Scientist: How does a binder grip a surface where greasy leucine and isoleucine side chains lie among acids and lysines? That is the problem on this target, a Bacteroidota protein containing a GIY-YIG catalytic domain.

The target sequence is MHFVYIIYSQKVDQFYIGETEDIENRLLKHNTGFFKNSFTAKTNDWKLFFSISCYNRTQAQKIEKHIKKMKSRKYIQNLKKHPNISKKLLLKY

The starting nanobody is DVQLQASGGGSVQAGGSLRLSCVASQNIDDFDFMGWYRQVPGSQRERVALIFLGRTKYAGSVEGRFTISRDNAKNSIYLQMNNLKPEDSAVYYCRATEGLPYWGQGTQVTVSS

This is the structural model for those sequences.
Amino acid sequence: MHFVYIIYSQKVDQFYIGETEDIENRLLKHNTGFFKNSFTAKTNDWKLFFSISCYNRTQAQKIEKHIKKMKSRKYIQNLKKHPNISKKLLLKY
Amino acid sequence: DVQLQASGGGSVQAGGSLRLSCVASQNIDDFDFMGWYRQVPGSQRERVALIFLGRTKYAGSVEGRFTISRDNAKNSIYLQMNNLKPEDSAVYYCRATEGLPYWGQGTQVTVSS
């Protein structure tokens, strides 16, 4: 099982989208500076905002890429508010 | 400062059951993750069960035998452990994550054959 995850930082008021097999371990790595040169390394208060359970890594990567291409805070907020959006993504990809 | 208090460990015969409890000092809806880990001497802590965003995930060795649950009114999570085996003997730790991890004190589970 793979996840697309969305995390949010209040300190920088930013969302970040990724994919992983292990969301808990990945969130800890973001918050401890493990990814030293990444966008997420600029702060340590990342919290889990939303996730999508994917069948495999390929599906997760395609959905991750789609969400990133939207470049829209409103779209990200709507993912959480409207379960049908992620259901359609899981059917499409 | 987050405080976690785990309880419910003990000694049982193989095939028996135990229920662990973990009480948090704050509303558990504030945490990204809560879960149970276990450790035998000389080894690293291993994740046993995890709860996040209304989902649960288990280590393969305990799936079907252990159930994690939550009670928001009591700021608690639980681990129901059924059909216990000697290899389940360990110190069990409650963990909560809000940005960084917080650990409870361990509770010993001993399963004899």
């Amino acid at each position: 099982m793979h996840f697309v995850y969305i995390i949010y930082s209040q300190k920088v008021d930013q969302f970040y989208i990724g994919e992983t097999e292990d969301i808990e371990n990945r969130l800890l790595k973001h918050n401890t500076g493990f990814f030293k040169n990444s966008f997420t390394a600029k702060t340590n208060d990342w919290k889990l905002f939303f996730s999508i359970s994917c069948y495999n890594r390929t599906q997760a990567q395609k959905i991750e890429k789609h969400i990133k291409k939207m470049k829209s805070r409103k779209y990200i907020q709507n993912l959480k508010k409207h379960p049908n959006i992620s259901k359609k993504l899981l059917l499409k990809y | 400062d987050v405080q976690l208090q785990a309880s419910g460990g003990g000694s049982v015969q193989a095939g028996g059951s135990l229920r662990l409890s973990c009480v948090a000092s704050q509303n558990i809806d504030d945490f990204d993750f809560m879960g149970w880990y276990r450790q035998v001497p000389g080894s690293q802590r291993e994740r046993v069960a995890l709860i996040f965003l209304g989902r649960t995930k288990y280590a393969g060795s305990v799936e079907g035998r252990f159930t994690i649950s939550r009670d928001n009114a009591k700021n608690s999570i639980y681990l129901q452990m059924n059909n216990l085996k000697p290899e389940d003997s360990a110190v069990y730790y409650c963990r909560a994550t809000e940005g960084l991890p917080y650990w409870g004190q361990g509770t010993q589970v001993t399963v004899s054959s």

Numbering runs sequentially along each chain, with no antibody scheme.

Colleague: Every structure and binding outcome here is computed, not measured. The site includes the target's helical Ile23, Glu24, Leu27 and Leu28, and its strand residues Phe3, Lys47, Leu48, Ser51 and Ser53. All edits are to the binder, and each mutant is built on and compared with the reference, the best design so far.

Scientist: Does Gly99Leu/Pro101Trp, in CDR3, weaken or strengthen predicted binding?

Colleague: It weakens it. The backbone of Gly99 hydrogen-bonds to target Asn31 and Pro101 rests on target Leu28, but the mutant has no reliable pose. Added bulk or an altered loop shape could be responsible, and neither edit can be singled out.

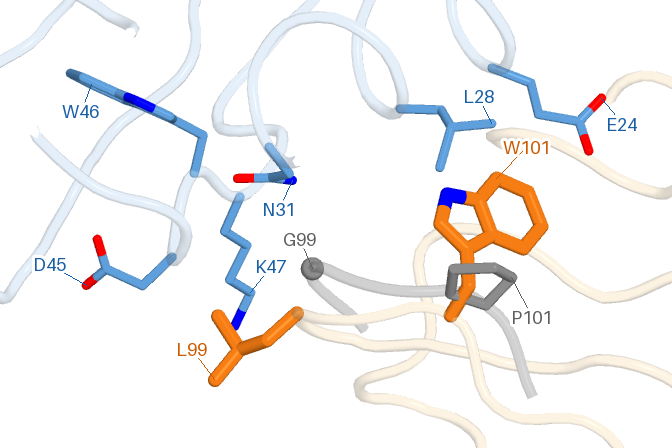
Gly99Leu/Pro101Trp near target Leu28 and Asn31, with old side chains gray, new ones orange and target residues blue. These views use one predicted model apiece and draw its polar contacts as dashes; the text goes by what most predictions agree on, which may be fewer bonds.

Scientist: Is the CDR2 mutant Phe52Trp expected to bind worse?

Colleague: No, better, and it becomes the reference. Phe52 touches only target Phe3. Tryptophan also reaches target Ile23 and Leu48 and hydrogen-bonds to Ser51, while binder Arg55 loses its bond to that serine. The larger ring, with its NH donor, probably suits a greasy patch with a polar rim.

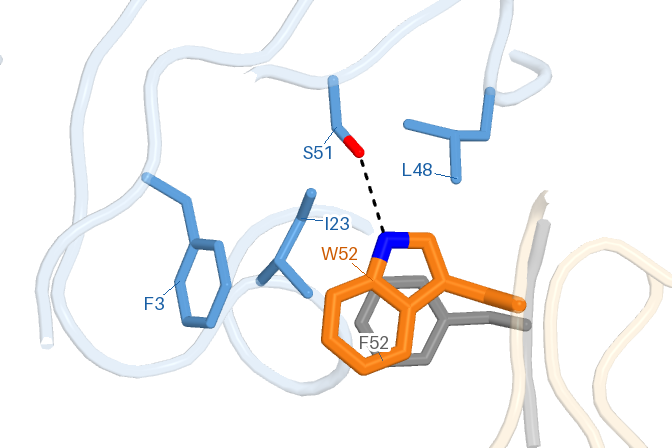
Phe52Trp with target Phe3, Ile23, Leu48 and Ser51.

Scientist: Does Glu98Trp, in CDR3, hurt predicted binding?

Colleague: No, it helps, and we carry it forward. A salt bridge to target Lys47 gives way to packing against that lysine. An exposed ion pair may be worth little, since water competes for both charges.

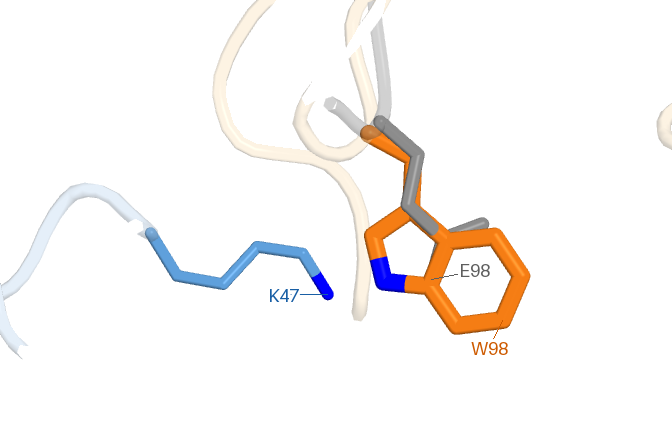
Glu98Trp beside target Lys47.

Scientist: Tell me plainly whether Thr97Ile, next door, helps or harms modelled binding.

Colleague: It harms it greatly. In the reference, Thr97 hydrogen-bonds to target Glu24. Isoleucine has no hydroxyl for that, but the mutant settles into no trustworthy pose, so the cause is uncertain.

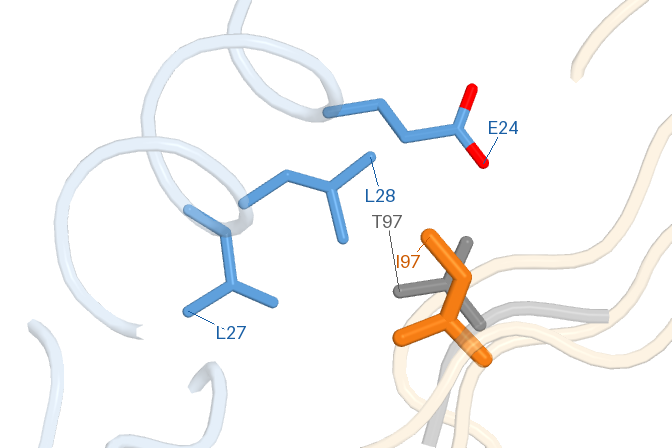
Thr97Ile laid onto the earlier pose, near target Glu24, Leu27 and Leu28.

Scientist: Does Arg55His/Trp98Gln weaken or strengthen computed binding?

Colleague: Neither; it's about steady, so the reference stays. In CDR2, Arg55 only grazes target Ser51 and Ser53, whereas histidine hydrogen-bonds to both. Gln98 loses hold of target Lys47, and the binder's Gly99 and Pro101 contacts go too. Gains and losses may cancel.

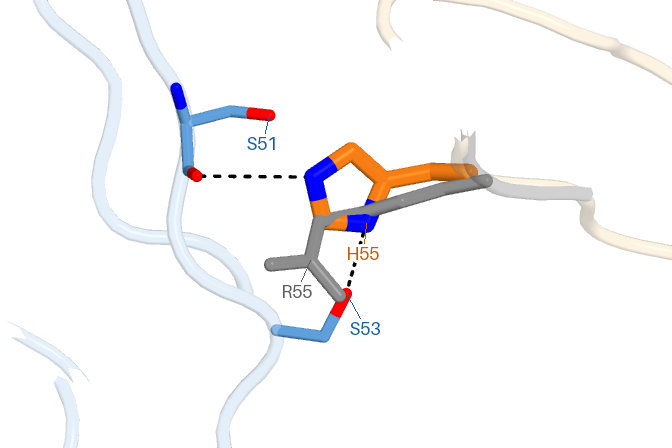
Arg55His with target Ser51 and Ser53.

Scientist: Is Phe33Asn, in CDR1, predicted to bind worse?

Colleague: Yes, far worse. Phe33 lies against target Ile23, Glu24, Leu27 and Leu48, and with asparagine no dependable complex emerges. A small polar amide presumably cannot cover that largely hydrophobic patch.

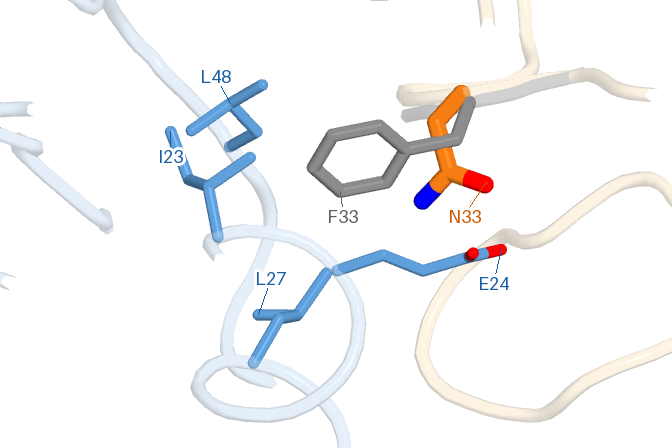
Phe33Asn laid onto the earlier pose, among target Ile23, Glu24, Leu27 and Leu48.

Scientist: Does Trp98Lys hurt predicted binding?

Colleague: No, it's essentially unchanged, and we keep tryptophan. The packing on target Lys47 disappears, and lysine finds no lasting partner. That suggests the earlier gain owes more to removing glutamate than to adding a ring.

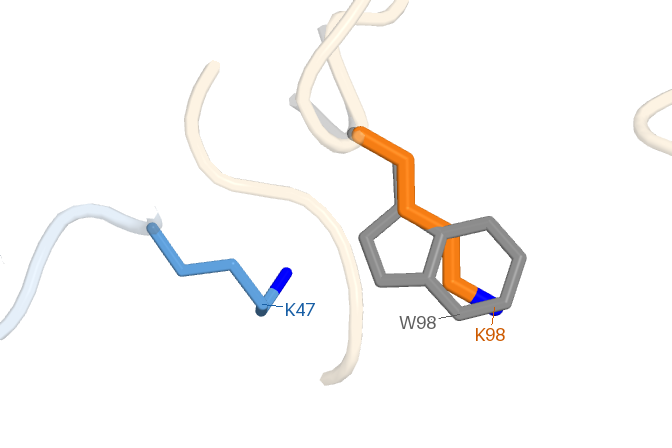
Trp98Lys beside target Lys47.

Scientist: Tell me whether Phe33Glu helps or harms binding in the model.

Colleague: It harms it severely. The ring's packing gives way to no credible pose. Glutamate would put a charge against the target's hydrophobic side chains and near its Glu24, both likely unfavorable.

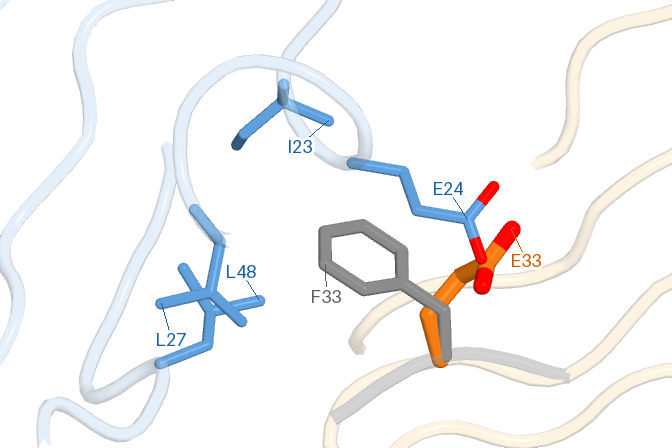
Phe33Glu laid onto the earlier pose, among target Ile23, Glu24, Leu27 and Leu48.

Scientist: Does Leu100Tyr, in CDR3, weaken or strengthen predicted binding?

Colleague: It weakens it. Both side chains merely brush target Leu28, Asn31 and Thr32, and binder Thr97 even gains packing on Leu28. The contacts don't explain the decline.

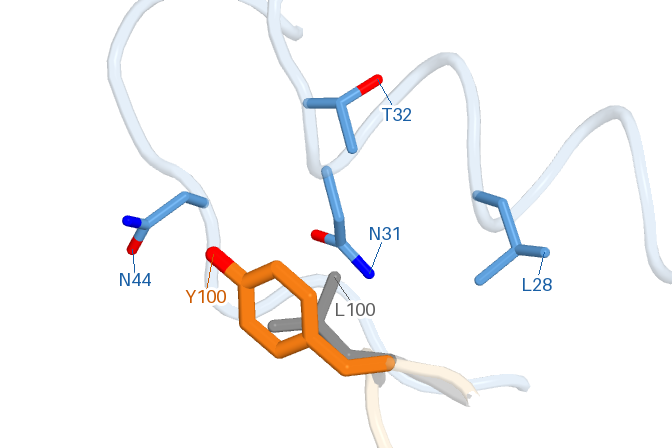
Leu100Tyr near target Leu28, Asn31 and Thr32.

Scientist: Is Arg55Gln expected to bind worse?

Colleague: No, better, so it is the new reference. Where arginine skims target Ser51 and Ser53, glutamine hydrogen-bonds to both. A shorter, neutral amide, able to donate and accept, seems well matched to those hydroxyls.

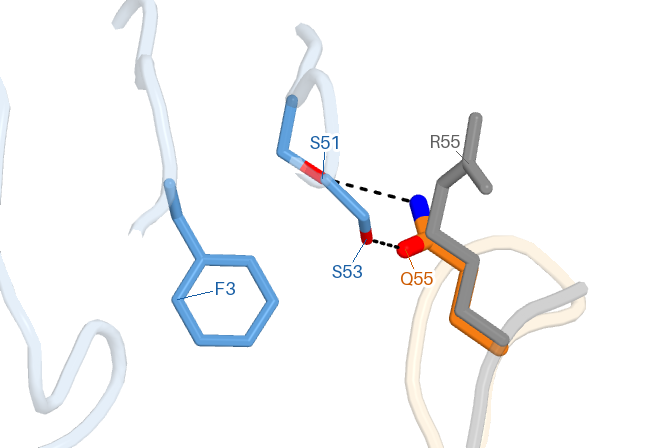
Arg55Gln with target Phe3, Ser51 and Ser53.

Scientist: Does Asp32Ser, in CDR1, hurt computed binding?

Colleague: Yes, badly. Asp32 packs against target Leu27, Lys47 and Leu48, forms a salt bridge with Lys47 and hydrogen-bonds to the Leu48 backbone. Serine keeps none of this, and binder Lys57, Trp98 and Gly99 lose contacts too. The aspartate appears to position more than its own loop.

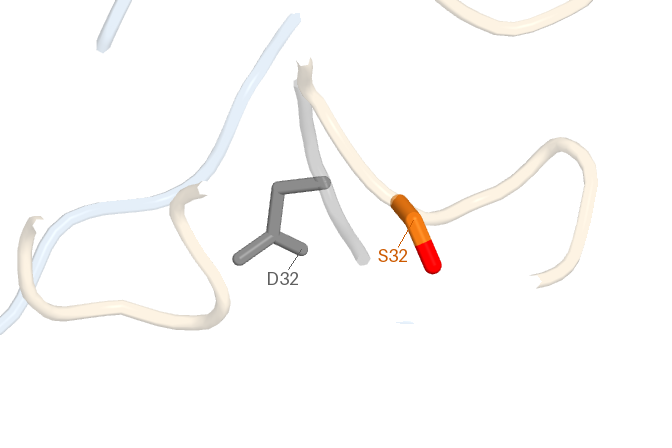
Asp32Ser with the old binder laid onto the new pose, and no target residue close enough to draw.

Scientist: Tell me plainly whether Asp32Asn helps or harms predicted binding.

Colleague: It harms it greatly, leaving no convincing pose in place of aspartate's contacts. Asparagine is nearly the same size but neutral, and swaps an accepting oxygen for a donating NH2. I infer that the carboxylate itself matters.

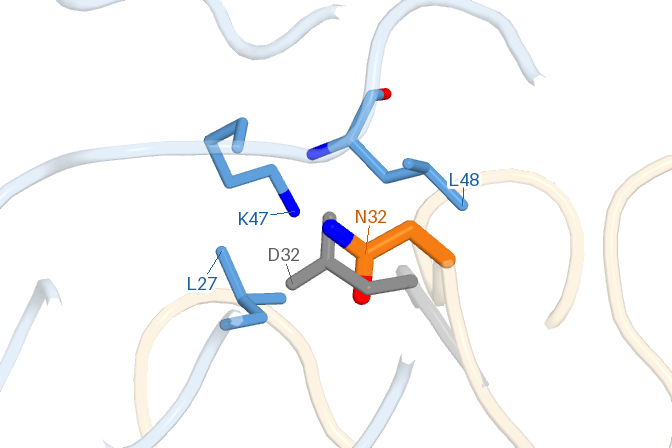
Asp32Asn laid onto the earlier pose, near target Leu27, Lys47 and Leu48.

Scientist: Does Lys57Val/Thr97Ile weaken or strengthen modelled binding?

Colleague: It strengthens it, and both edits go forward. In CDR2, Lys57's hydrogen bond to the target's Glu21 backbone becomes a faint touch of valine on Phe3. Ile97 trades threonine's bond to target Glu24 for packing on Glu24 and Leu28, which plausibly suits that helix. Thr97Ile alone fares far worse in the earlier reference, so its effect seems to depend on context, perhaps Val57 or Gln55.

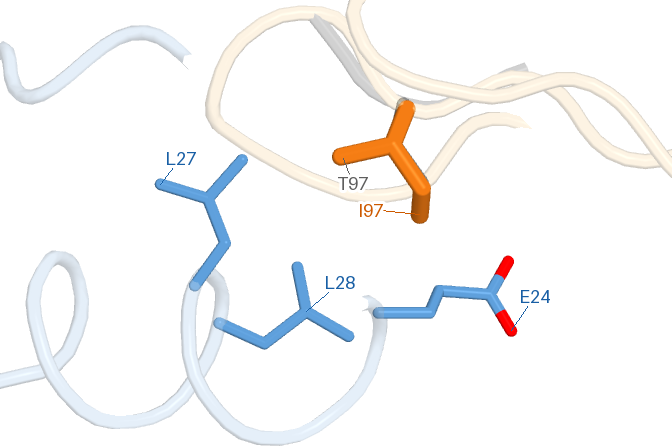
Thr97Ile with target Glu24, Leu27 and Leu28.

Scientist: Is Leu50Lys/Arg95Phe predicted to bind worse?

Colleague: Yes, much worse. Leu50 in CDR2 packs against target Glu24, and Arg95 in CDR3 forms a salt bridge with it. The mutant has no reliable pose. Swapping the greasy and charged partners may leave that acid poorly accommodated, though either edit could be the cause.

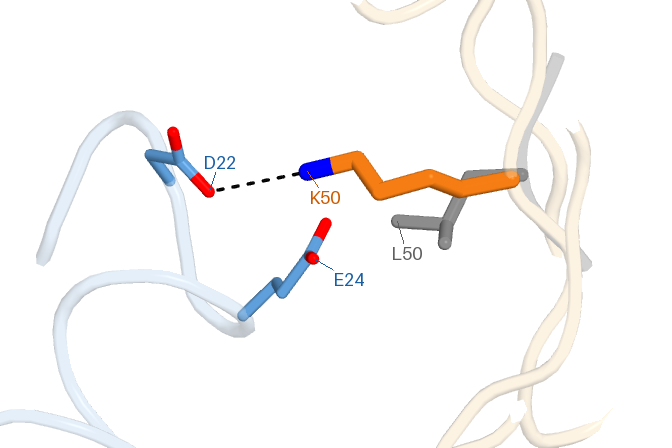
Leu50Lys near target Asp22 and Glu24.

Scientist: Does Leu53Ile/Trp98Lys hurt predicted binding?

Colleague: No, it helps, and becomes the reference. Yet CDR2's Leu53 packs on target Leu48 and Phe50, while isoleucine holds no steady contact. Lys98 gives up the packing on target Lys47, and binder Gln55 loses its bond to target Ser53, so contacts don't account for the gain. Trp98Lys alone is neutral in an earlier reference, which points to Ile53 without proving it.

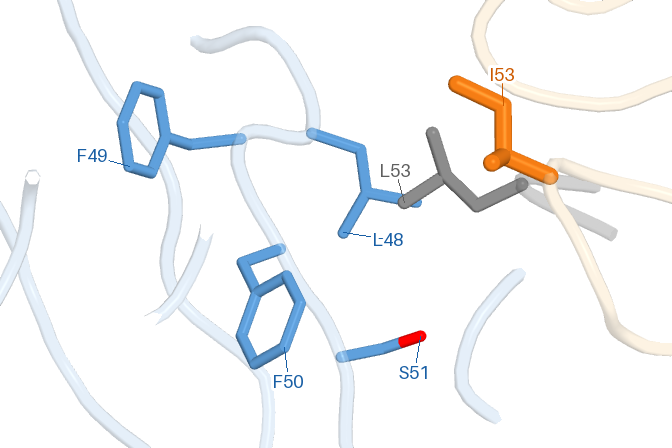
Leu53Ile near target Leu48, Phe50 and Ser51.

Scientist: Tell me whether Gln55Arg helps or harms computed binding.

Colleague: It harms it, so glutamine stays. Gln55 now only brushes target Phe3, Ser51 and Ser53, whereas arginine hydrogen-bonds to Ser53. Glutamine's advantage may therefore lie more in its smaller size or neutrality than in particular bonds.

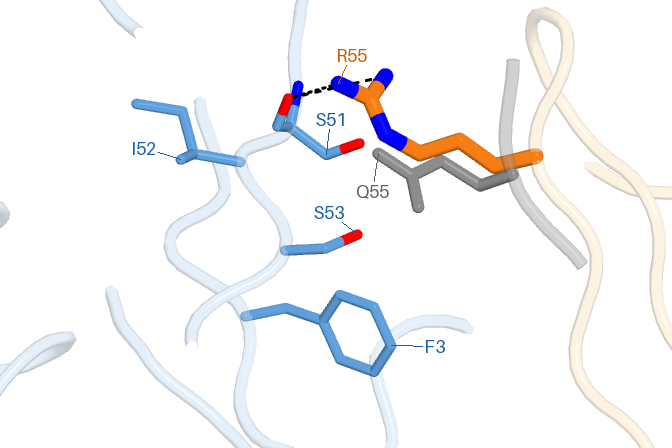
Gln55Arg with target Phe3, Ser51 and Ser53.

Scientist: Does Phe33Asp weaken or strengthen predicted binding?

Colleague: It weakens it drastically, with no dependable pose replacing the ring's packing. As with asparagine and glutamate, a polar group seems unable to stand in for a broad nonpolar face.

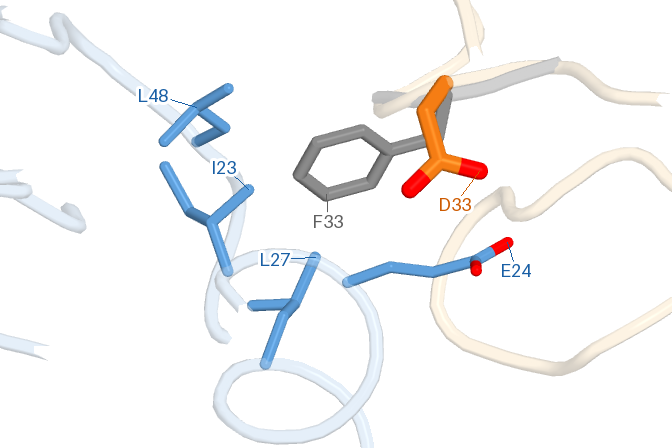
Phe33Asp laid onto the earlier pose, among target Ile23, Glu24, Leu27 and Leu48.

Scientist: Which design comes out best overall?

Colleague: The one carrying Phe52Trp/Leu53Ile/Arg55Gln/Lys57Val/Thr97Ile/Glu98Lys. It is predicted to bind far better than the start, with a confidently modelled interface.

Its sequence is DVQLQASGGGSVQAGGSLRLSCVASQNIDDFDFMGWYRQVPGSQRERVALIWIGQTVYAGSVEGRFTISRDNAKNSIYLQMNNLKPEDSAVYYCRAIKGLPYWGQGTQVTVSS

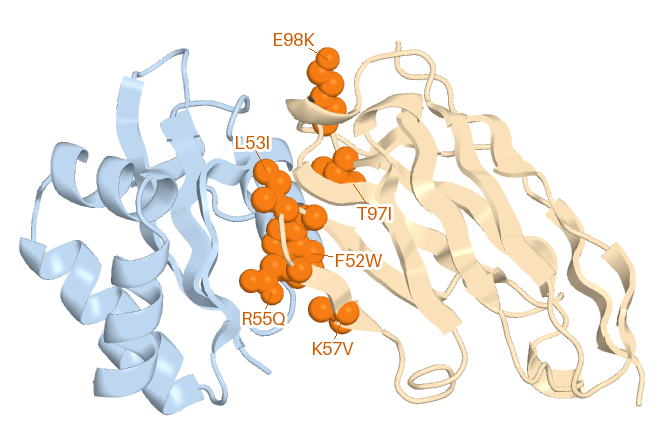
The final complex, with the target pale blue, the binder pale orange and the changed side chains as orange spheres.

Scientist: So what does this target want from a binder?

Colleague: The predictions favor aromatic cover for its hydrophobic patch: binder Phe33 over target Ile23, Leu27 and Leu48, and Trp52 reaching Phe3 and bonding to Ser51. They favor a carboxylate at binder position 32, by the target's Leu48 backbone, although its salt bridge to Lys47 is absent from the final model.

Target Glu24 is met by salt bridges from binder Arg47 and Arg95, a hydrogen bond from Tyr37 and packing from Leu50, though none is tested singly. Binder Ile97, in the right context, joins Pro101 on target Leu28. Binder position 55 does better with glutamine than arginine, and 98 needs no steady contact.

The predictions argue against polar or acidic side chains at binder position 33, serine or asparagine at 32, tyrosine at 100, enlarging Gly99 and Pro101 together, and replacing Leu50 and Arg95 with lysine and phenylalanine.